A nanobody against a GIY-YIG nuclease family protein

The surface covered by this nanobody comprised a beta strand and the loop following it, parts of the neighbouring helices, and a proline-rich C-terminal tail. It belonged to a GIY-YIG nuclease family protein from Cyclobacteriaceae. All structures and binding outcomes described here were computed, and none was measured in an experiment.

Target sequence: MAYLVYILYSSTLGRFYVGQTENLNDRLVRHNSGRNKSTKAGVPWILVHSEPAPDRATAMARERQIKNLGARRYLKSIGKQVGPDSSNSLFPPDA

Starting nanobody: EVQLVESGGGLVQPGGSLTLSCAASGFGSRMKEAAWYRQAPGKKRELVAYINLSGFTNYMDSVKGRFTISRDNAKNSVYLQMNSLRAEDTAVYYCAKRSLGYRINVDNLFDYWGQGTLVTVSS

This is the structural model for those sequences.
């Protein structure tokens, strides 16, 4: 099975959300339906990054690593900048 | 267009080693984010190793400590060093690269794939 670690951004709150899932489309719909307590205040959320993990345990550990580093700092380290303090697009500058 | 060419597969005895290479060419082919996948006969394709621009790596559990993914930016190549090979590592190995941006929809995060290189581990 393919697991994903993902990062969402809310322009409403100016904040990021980091999660992991086996079904990203389903999870994104759930976040944007307003049914998740931790994310309902930030609707609408947009997907700004995803990356694969080989299993649930690795995905959970990676989620924690990204949260500890800080989503904005991590995104910058991989060539992505998001939010009001950024002039860069959501896409990497290469290719 | 981006082209990925894998090499380095072959027949090896259990306990042996192989190095797989993935050379990228073409416009937009810079190997920043890449992965190795494998598919054994009758099995679903599975992620073996992942590397991103920051140098972060992930490995499937059964290969941790035995396999190492690395990147050589000067050669625009990604490698998979495979040590202590086992019969269960027998598979076609694929190199994959993501293009621009982010992706939704889980199973094919990567846009470009090589044709694969066969690794056979047999006693």
């Amino acid at each position: 099975m393919a697991y994903l670690v993902y990062i969402l951004y809310s322009s409403t709150l100016g904040r990021f959300y980091v999660g992991q899932t086996e079904n990203l489309n389903d999870r994104l719909v759930r976040h944007n339906s307003g049914r998740n307590k931790s994310t309902k205040a930030g609707v609408p959320w947009i997907l700004v990054h995803s990356e694969p993990a080989p299993d649930r345990a690795t995905a959970m550990a990676r989620e924690r690593q990204i949260k500890n580093l800080g989503a904005r700092r991590y995104l910058k380290s991989i060539g992505k900048q998001v939010g009001p303090d950024s002039s860069n697009s959501l896409f990497p500058p290469d290719a | 267009e981006v082209q990925l060419v894998e090499s380095g597969g072959g027949l090896v005895q259990p306990g042996g080693s192989l190095t797989l290479s993935c050379a990228a060419s073409g416009f937009g082919s810079r190997m920043k984010e890449a992965a190795w996948y494998r598919q054994a006969p009758g099995k679903k394709r599975e992620l073996v190793a992942y590397i991103n621009l920051s140098g972060f790596t992930n490995y499937m559990d059964s290969v941790k400590g035995r396999f190492t993914i690395s990147r050589d930016n000067a050669k625009n190549s990604v490698y998979l060093q495979m040590n202590s090979l086992r019969a269960e590592d027998t598979a076609v190995y694929y190199c994959a690269k993501r293009s621009l941006g982010y992706r939704i929809n889980v199973d094919n995060l990567f846009d470009y794939w090589g044709q694969g290189t066969l690794v056979t581990v047999s006693s």

Residues are numbered sequentially along each chain, without an antibody numbering scheme. The starting design met the target mainly through its binding loops CDR2 and CDR3. Every mutation was in the binder, and each variant was made from the running best and compared with it.

1. L100W+V106M changed two CDR3 residues: L100 had rested against target A95, and V106 had only grazed target L24. The pair was predicted to be neutral and was not kept. W100 lay against target F91, P92 and P93 and hydrogen-bonded to the P92 backbone, while M106 reached target L24, N25, L28 and L47. The contacts did not explain why this broader coverage brought no gain.

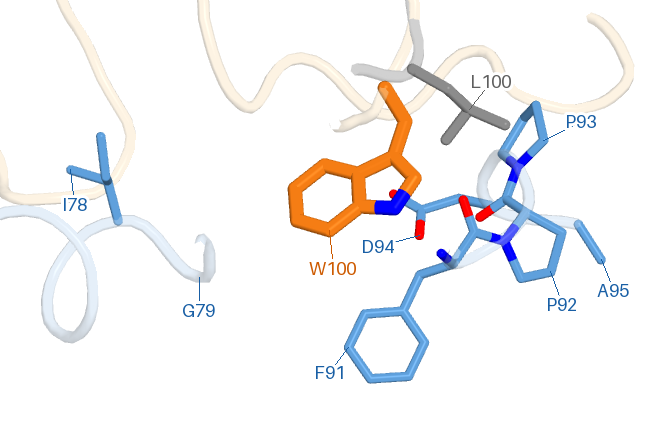
L100W beside target F91, P92, P93 and A95, with the old side chain gray, the new one orange and target residues blue. Throughout, dashed lines are the polar contacts of just the one model drawn; some don't hold up in repeat predictions, and the text doesn't count them.

2. Y50K+L100E replaced a CDR2 tyrosine lying on target E51 and P52, along with the leucine next to target A95. The variant was predicted to bind far worse, leaving the start as the running best. It could not be placed reliably on the target, so its contacts were unknown. Charged side chains may have been poor substitutes for nonpolar packing at either site.

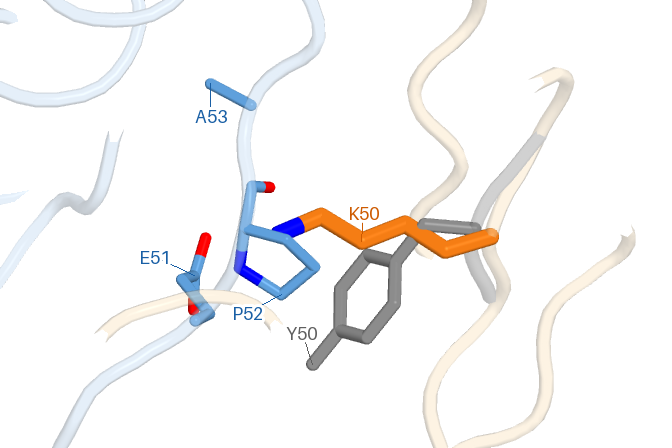
Y50K, laid onto the earlier design's pose, near target E51, P52 and A53.

3. L53R+F56Y altered CDR2, where L53 had touched target I78 and F56 had leaned on target R62. The modelled interface improved greatly, and this became the running best. R53 retained I78 and added target P93, while Y56 stayed on R62. Elsewhere, binder N58 met target T58, and binder K97 formed a salt bridge with target D94. Tyrosine's hydroxyl may have suited the polar surroundings of R62, and arginine the acidic tail, but neither mutation was tested alone.

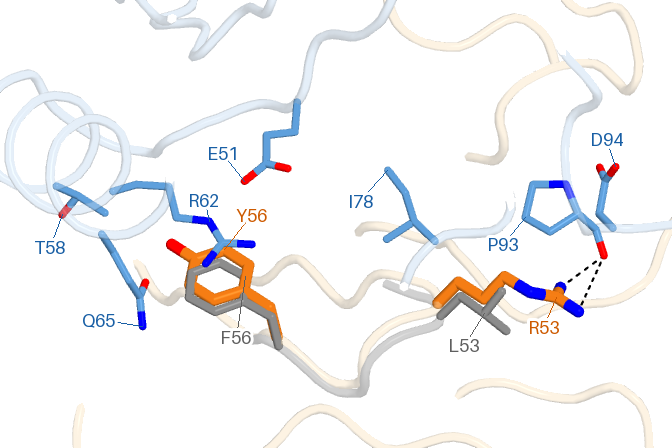
L53R+F56Y with target R62, I78, P93 and D94.

4. N52E+L100V exchanged a CDR2 asparagine that hydrogen-bonded to target Y74 and shortened the leucine then touching target P92, D94 and A95. The modelled interaction got much weaker, and both were dropped. E52 kept the Y74 bond and paired with target R62, but also sat near the negatively charged target E51. V100 touched only D94, and binder R98 lost a hydrogen bond to target S50. Repulsion, reduced tail packing or both could have outweighed the new salt bridge.

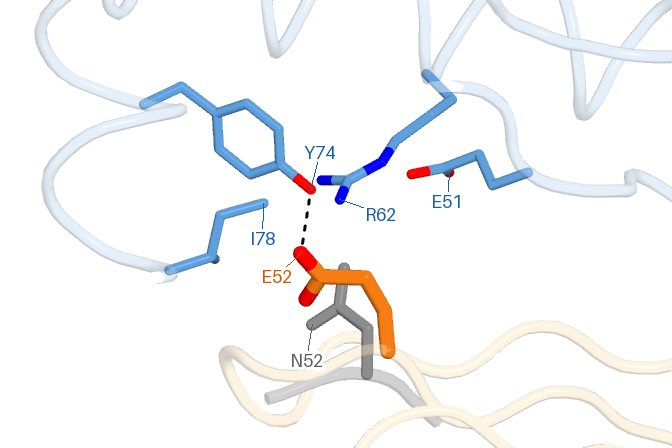
N52E among target E51, R62, Y74 and I78.

5. I104V+L109P modified CDR3, where I104 had brushed target L47 and L109 had covered target L4, S50, E51 and P52. This variant was expected to be a stronger binder and became the running best. V104 settled along target L47, V48 and H49, whereas P109 kept only L4. Binder Y102 and V106 gained packing on target F91 and L47, respectively, although the K97 salt bridge and some other contacts disappeared. Proline restricts backbone motion, so together with the smaller valine it may have seated the loop better along the strand.

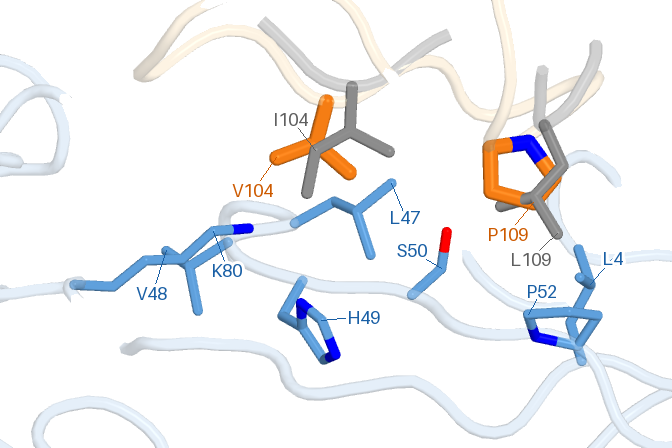
I104V+L109P with target L4, L47, V48, H49 and P52.

6. R53K+P109Q replaced the arginine, which now touched target I78 and paired with target D94, and the proline on target L4. The combination was predicted to be strongly deleterious and was discarded. K53 retained I78 without the salt bridge, Q109 found no lasting partner, and binder V106 left target L47. That last change suggested that removing proline had disturbed the shape of CDR3, though lysine could also have contributed.

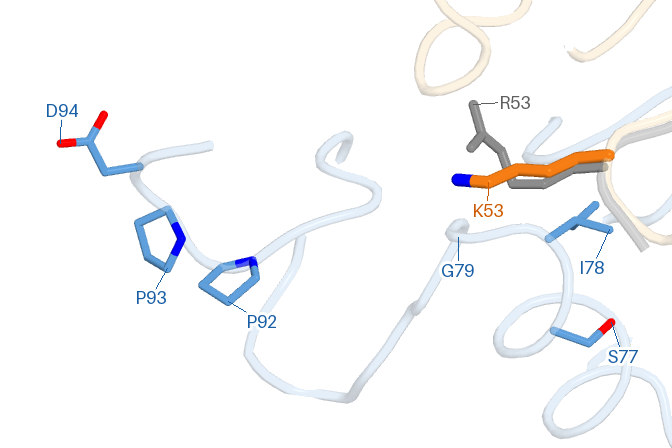
R53K near target I78, P93 and D94.

7. K32Y+Y56F changed a CDR1 lysine at the edge of target D94 and removed the hydroxyl from the ring on target R62. The modelled interface deteriorated sharply, so the running best stood. Y32 only skimmed target P92 and D94, and F56 still lay on R62. Binder R53 lost its salt bridge, and binder N58 its hydrogen bond to the target P52 backbone. Together with variant 3, this pointed to a preference for tyrosine at 56, without excluding a cost from Y32.

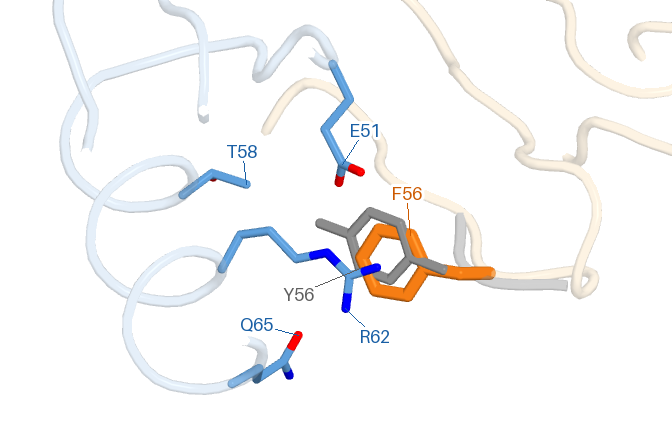
Y56F beside target E51, T58, R62 and Q65.

8. R53L+R98S removed two arginines. R53 had contacted target I78 and D94, while R98 in CDR3 had bonded to the target S50 backbone near the like-charged target K80. Predicted binding was about the same, and the pair was not adopted. L53 kept I78, S98 made no steady contact, and binder E33 formed a salt bridge with K80. More favorable charges around K80 may have offset the lost bonds.

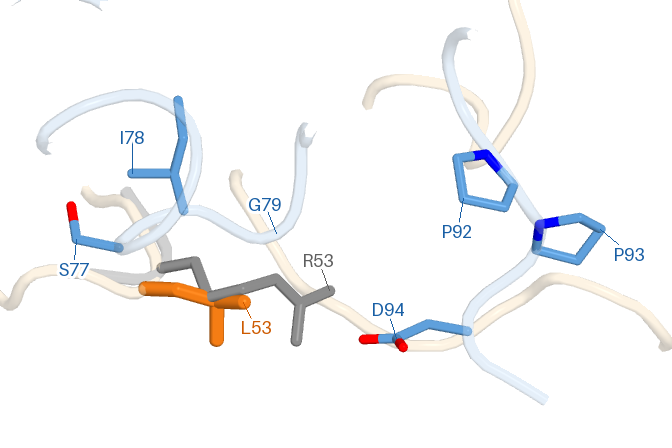
R53L with target S77, I78 and D94.

9. R53A+Y102W trimmed the arginine on target I78 and D94 and enlarged the CDR3 ring on target F91. The modelled interaction was essentially unchanged, and the running best was retained. A53 still reached I78, W102 lay on target L90 instead, and binder V106 lost target L47. Unless tryptophan compensated for its loss, the salt bridge at 53 apparently contributed little.

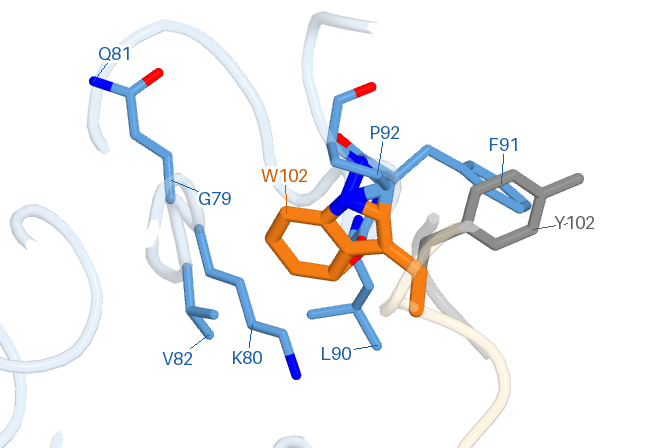
Y102W near target L90, F91 and P92.

10. R30S+R53S replaced two arginines that met target D94, with R30 packing against it from CDR1 and R53 also touching target I78. The result was predicted to be neutral and was not carried forward. S30 had no stable contact, S53 merely brushed target S77 and I78, and binder N58 gained target T58. Exposed charge pairs compete with water, which may explain why these contacts with the tail were dispensable.

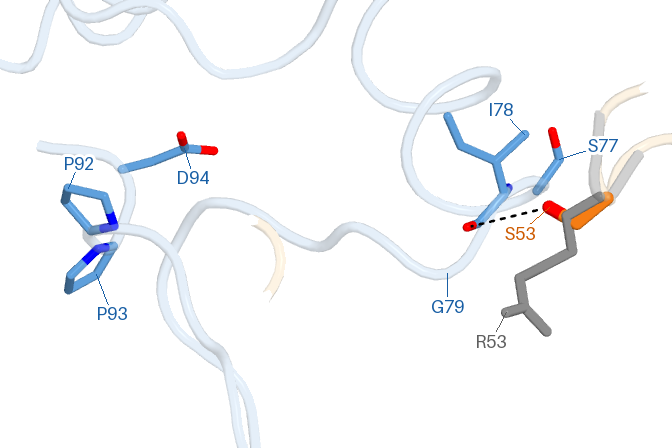
R53S beside target S77, I78 and D94.

11. S54T+R98H changed a CDR2 serine resting on target S77 and the arginine bonded to the target S50 backbone. The variant was predicted to bind worse and was set aside. T54 stayed on S77, while H98 scarcely reached S50. Because variant 8 had lost the same backbone bond without a net penalty, that loss alone was an incomplete explanation. The histidine ring or the branched threonine may have fitted less well.

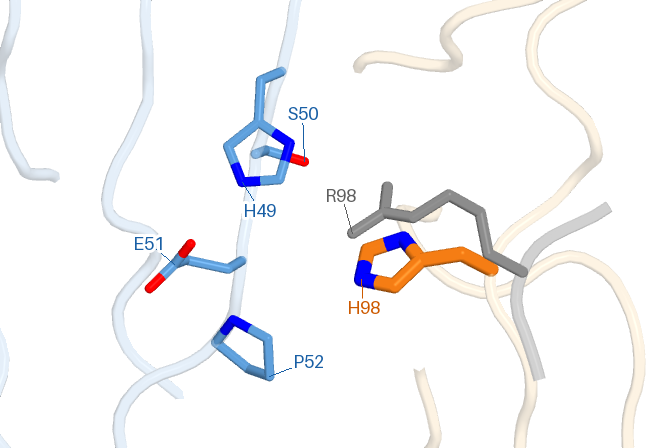
R98H alongside target H49, S50, E51 and P52.

12. N58I+Y59M altered neighbours in CDR2. N58 had bonded to the target P52 backbone and packed against target P54, which Y59 touched only lightly. This was expected to be a much weaker binder and was not kept. I58 still met P54 and M59 remained marginal, but the pose shifted: binder framework residue L47 lost target A53 and P54, and binder Y56 now bonded to the P52 backbone. Isoleucine's side chain cannot hydrogen-bond, so an anchor that positioned the binder was plausibly lost.

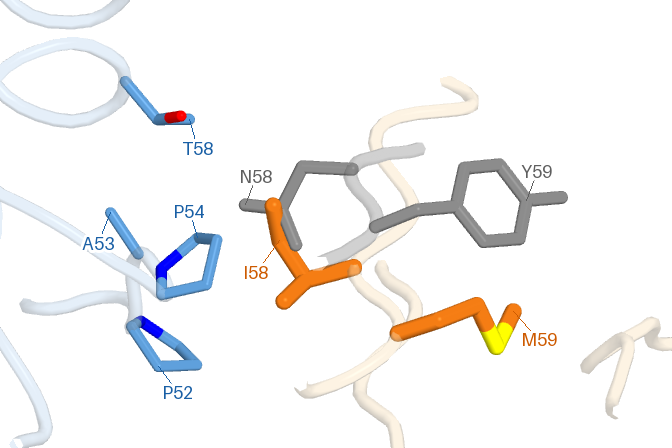
N58I+Y59M with target P52, A53, P54 and T58.

13. R98L+G101F replaced the arginine on the target S50 backbone and a CDR3 glycine that grazed target F91. The modelled interface deteriorated, and neither mutation was retained. L98 made only glancing contact with target K80. F101 packed against F91, but binder Y102 lost that contact, and binder V104 came away from target L47 and V48. The added ring may have displaced its neighbour and pulled the loop from the strand.

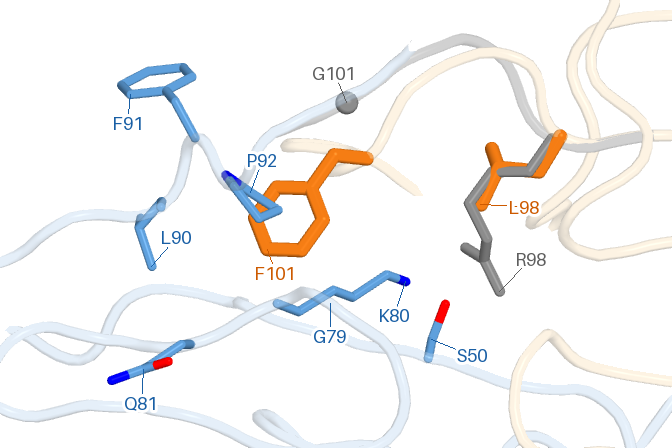
R98L+G101F near target S50, K80 and F91.

14. K32N+P109H exchanged the lysine lightly touching target D94 and the proline on target L4. The modelled interaction got far weaker, leaving the running best in place. N32 had no persistent partner, while H109 hydrogen-bonded to target S50 and lay along S50, E51 and P52. Meanwhile, binder R98 lost its backbone bond, R53 its salt bridge, and V106 its packing on target L47. Histidine's new contacts probably came at the expense of the loop's overall fit, although N32 could have shared the blame.

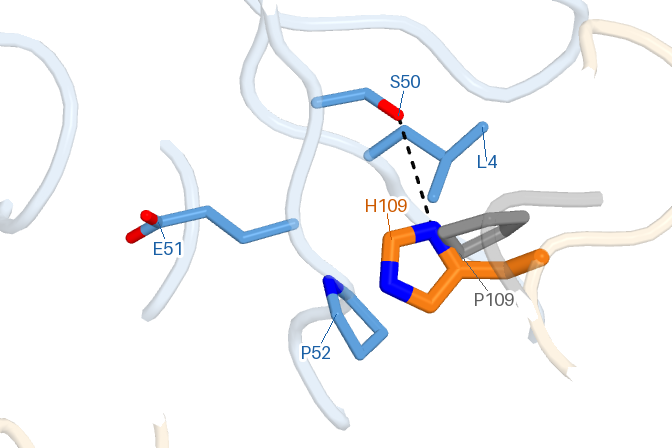
P109H with target L4, S50, E51 and P52.

15. R53F+N58Y put aromatic rings in place of the arginine on target I78 and D94 and the asparagine on target P52 and P54. The pair was predicted to be deleterious and was dropped. F53 kept I78, and Y58 spread over target A2, P52, A53 and P54 without the backbone bond. As in variant 12, the pose moved and binder L47 lost target A53 and P54, suggesting that extra bulk at 58 could not replace asparagine's fit.

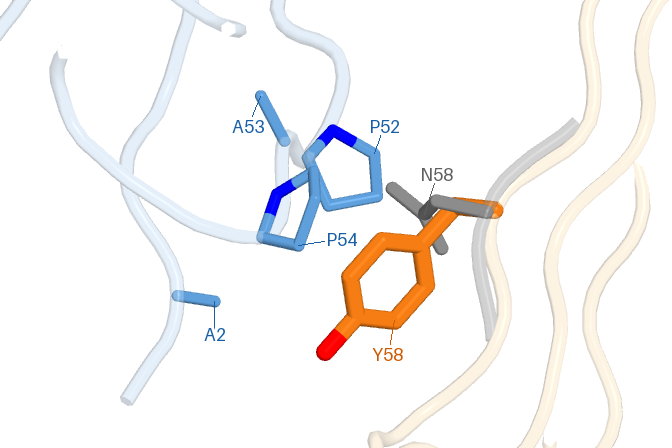
N58Y, with the old binder laid onto the new pose, beside target A2, P52, A53 and P54.

16. N58S+R98N shortened two side chains that bonded to the target backbone, at P52 and S50 respectively. The variant was expected to be a weaker binder, so the running best remained. S58 only brushed target P52, P54 and T58, and N98 held no steady contact. Both could still form hydrogen bonds in principle, but they were probably too short to reach the strand. A new salt bridge between binder E33 and target K80 evidently did not make up the difference.

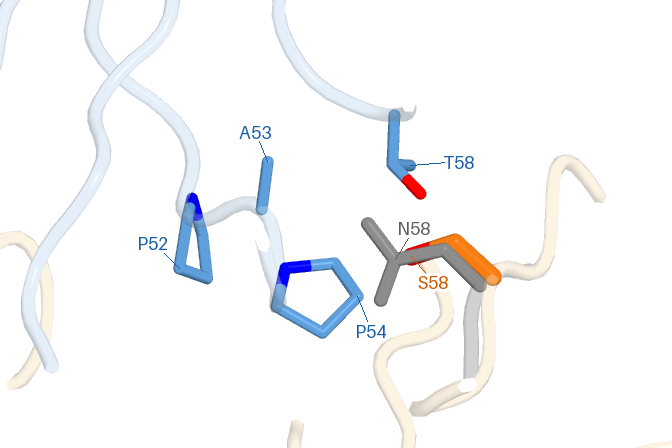
N58S near target P52, A53, P54 and T58.

17. V104E+P109K introduced charges where valine had lain along target L47, V48 and H49 and proline had met target L4. The variant was predicted to bind much worse and was discarded. E104 preserved the strand contacts, adding a hydrogen bond to target S50 and a salt bridge with target K80. K109 had no lasting contact, and binder N108 took up target L4 and S50. The contacts alone did not explain the decline, which may have reflected the loss of proline or the cost of stripping water from glutamate.

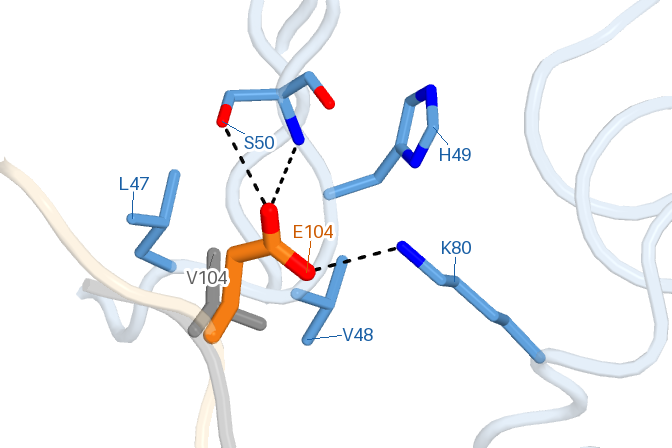
V104E with target L47, V48, H49, S50 and K80.

The best design overall was variant 5, which carried L53R+F56Y+I104V+L109P. It was predicted to bind far better than the start, and its interface was modelled with confidence.

Final nanobody: EVQLVESGGGLVQPGGSLTLSCAASGFGSRMKEAAWYRQAPGKKRELVAYINRSGYTNYMDSVKGRFTISRDNAKNSVYLQMNSLRAEDTAVYYCAKRSLGYRVNVDNPFDYWGQGTLVTVSS

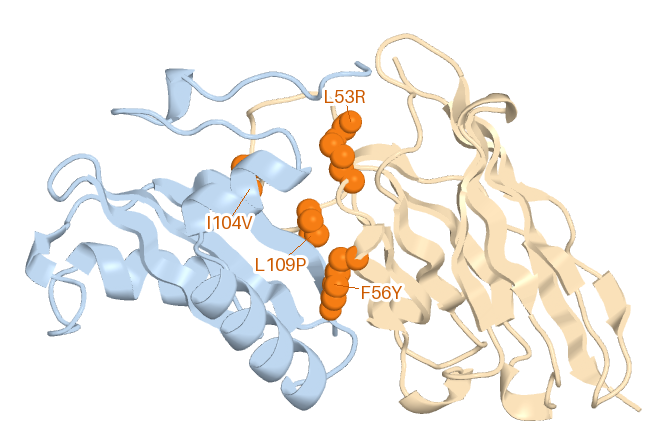
The whole final complex, with the target pale blue, the binder pale orange and the side chains that differ from the start as orange spheres.

The predictions favored a binder that fitted closely along the target's strand and adjoining loop, from L47 to P54. Because mutations came in pairs, preferences at single positions remained inferences. In CDR2, the favored residues were tyrosine at 50 over target E51 and P52, uncharged asparagine at 52 bonding to target Y74, tyrosine at 56 against target R62, and asparagine at 58 reaching the target P52 backbone. In CDR3, they were a compact hydrophobic valine at 104 and proline at 109. Binder L47 and F110 also packed around target P52 but were never varied.

The predictions were more permissive toward the tail, where binder positions 30 and 53 could give up arginine and positions 100 and 102 accepted tryptophan. Arginine remained the safer choice at 98, although one variant with serine held level. The predictions disfavored variants with new charges at 50, 52, 100 or 104, a bulky ring at 101, any tested replacement of K32 or N58, or a polar residue in place of P109. Added contacts tended not to help when the fit along the strand was disturbed.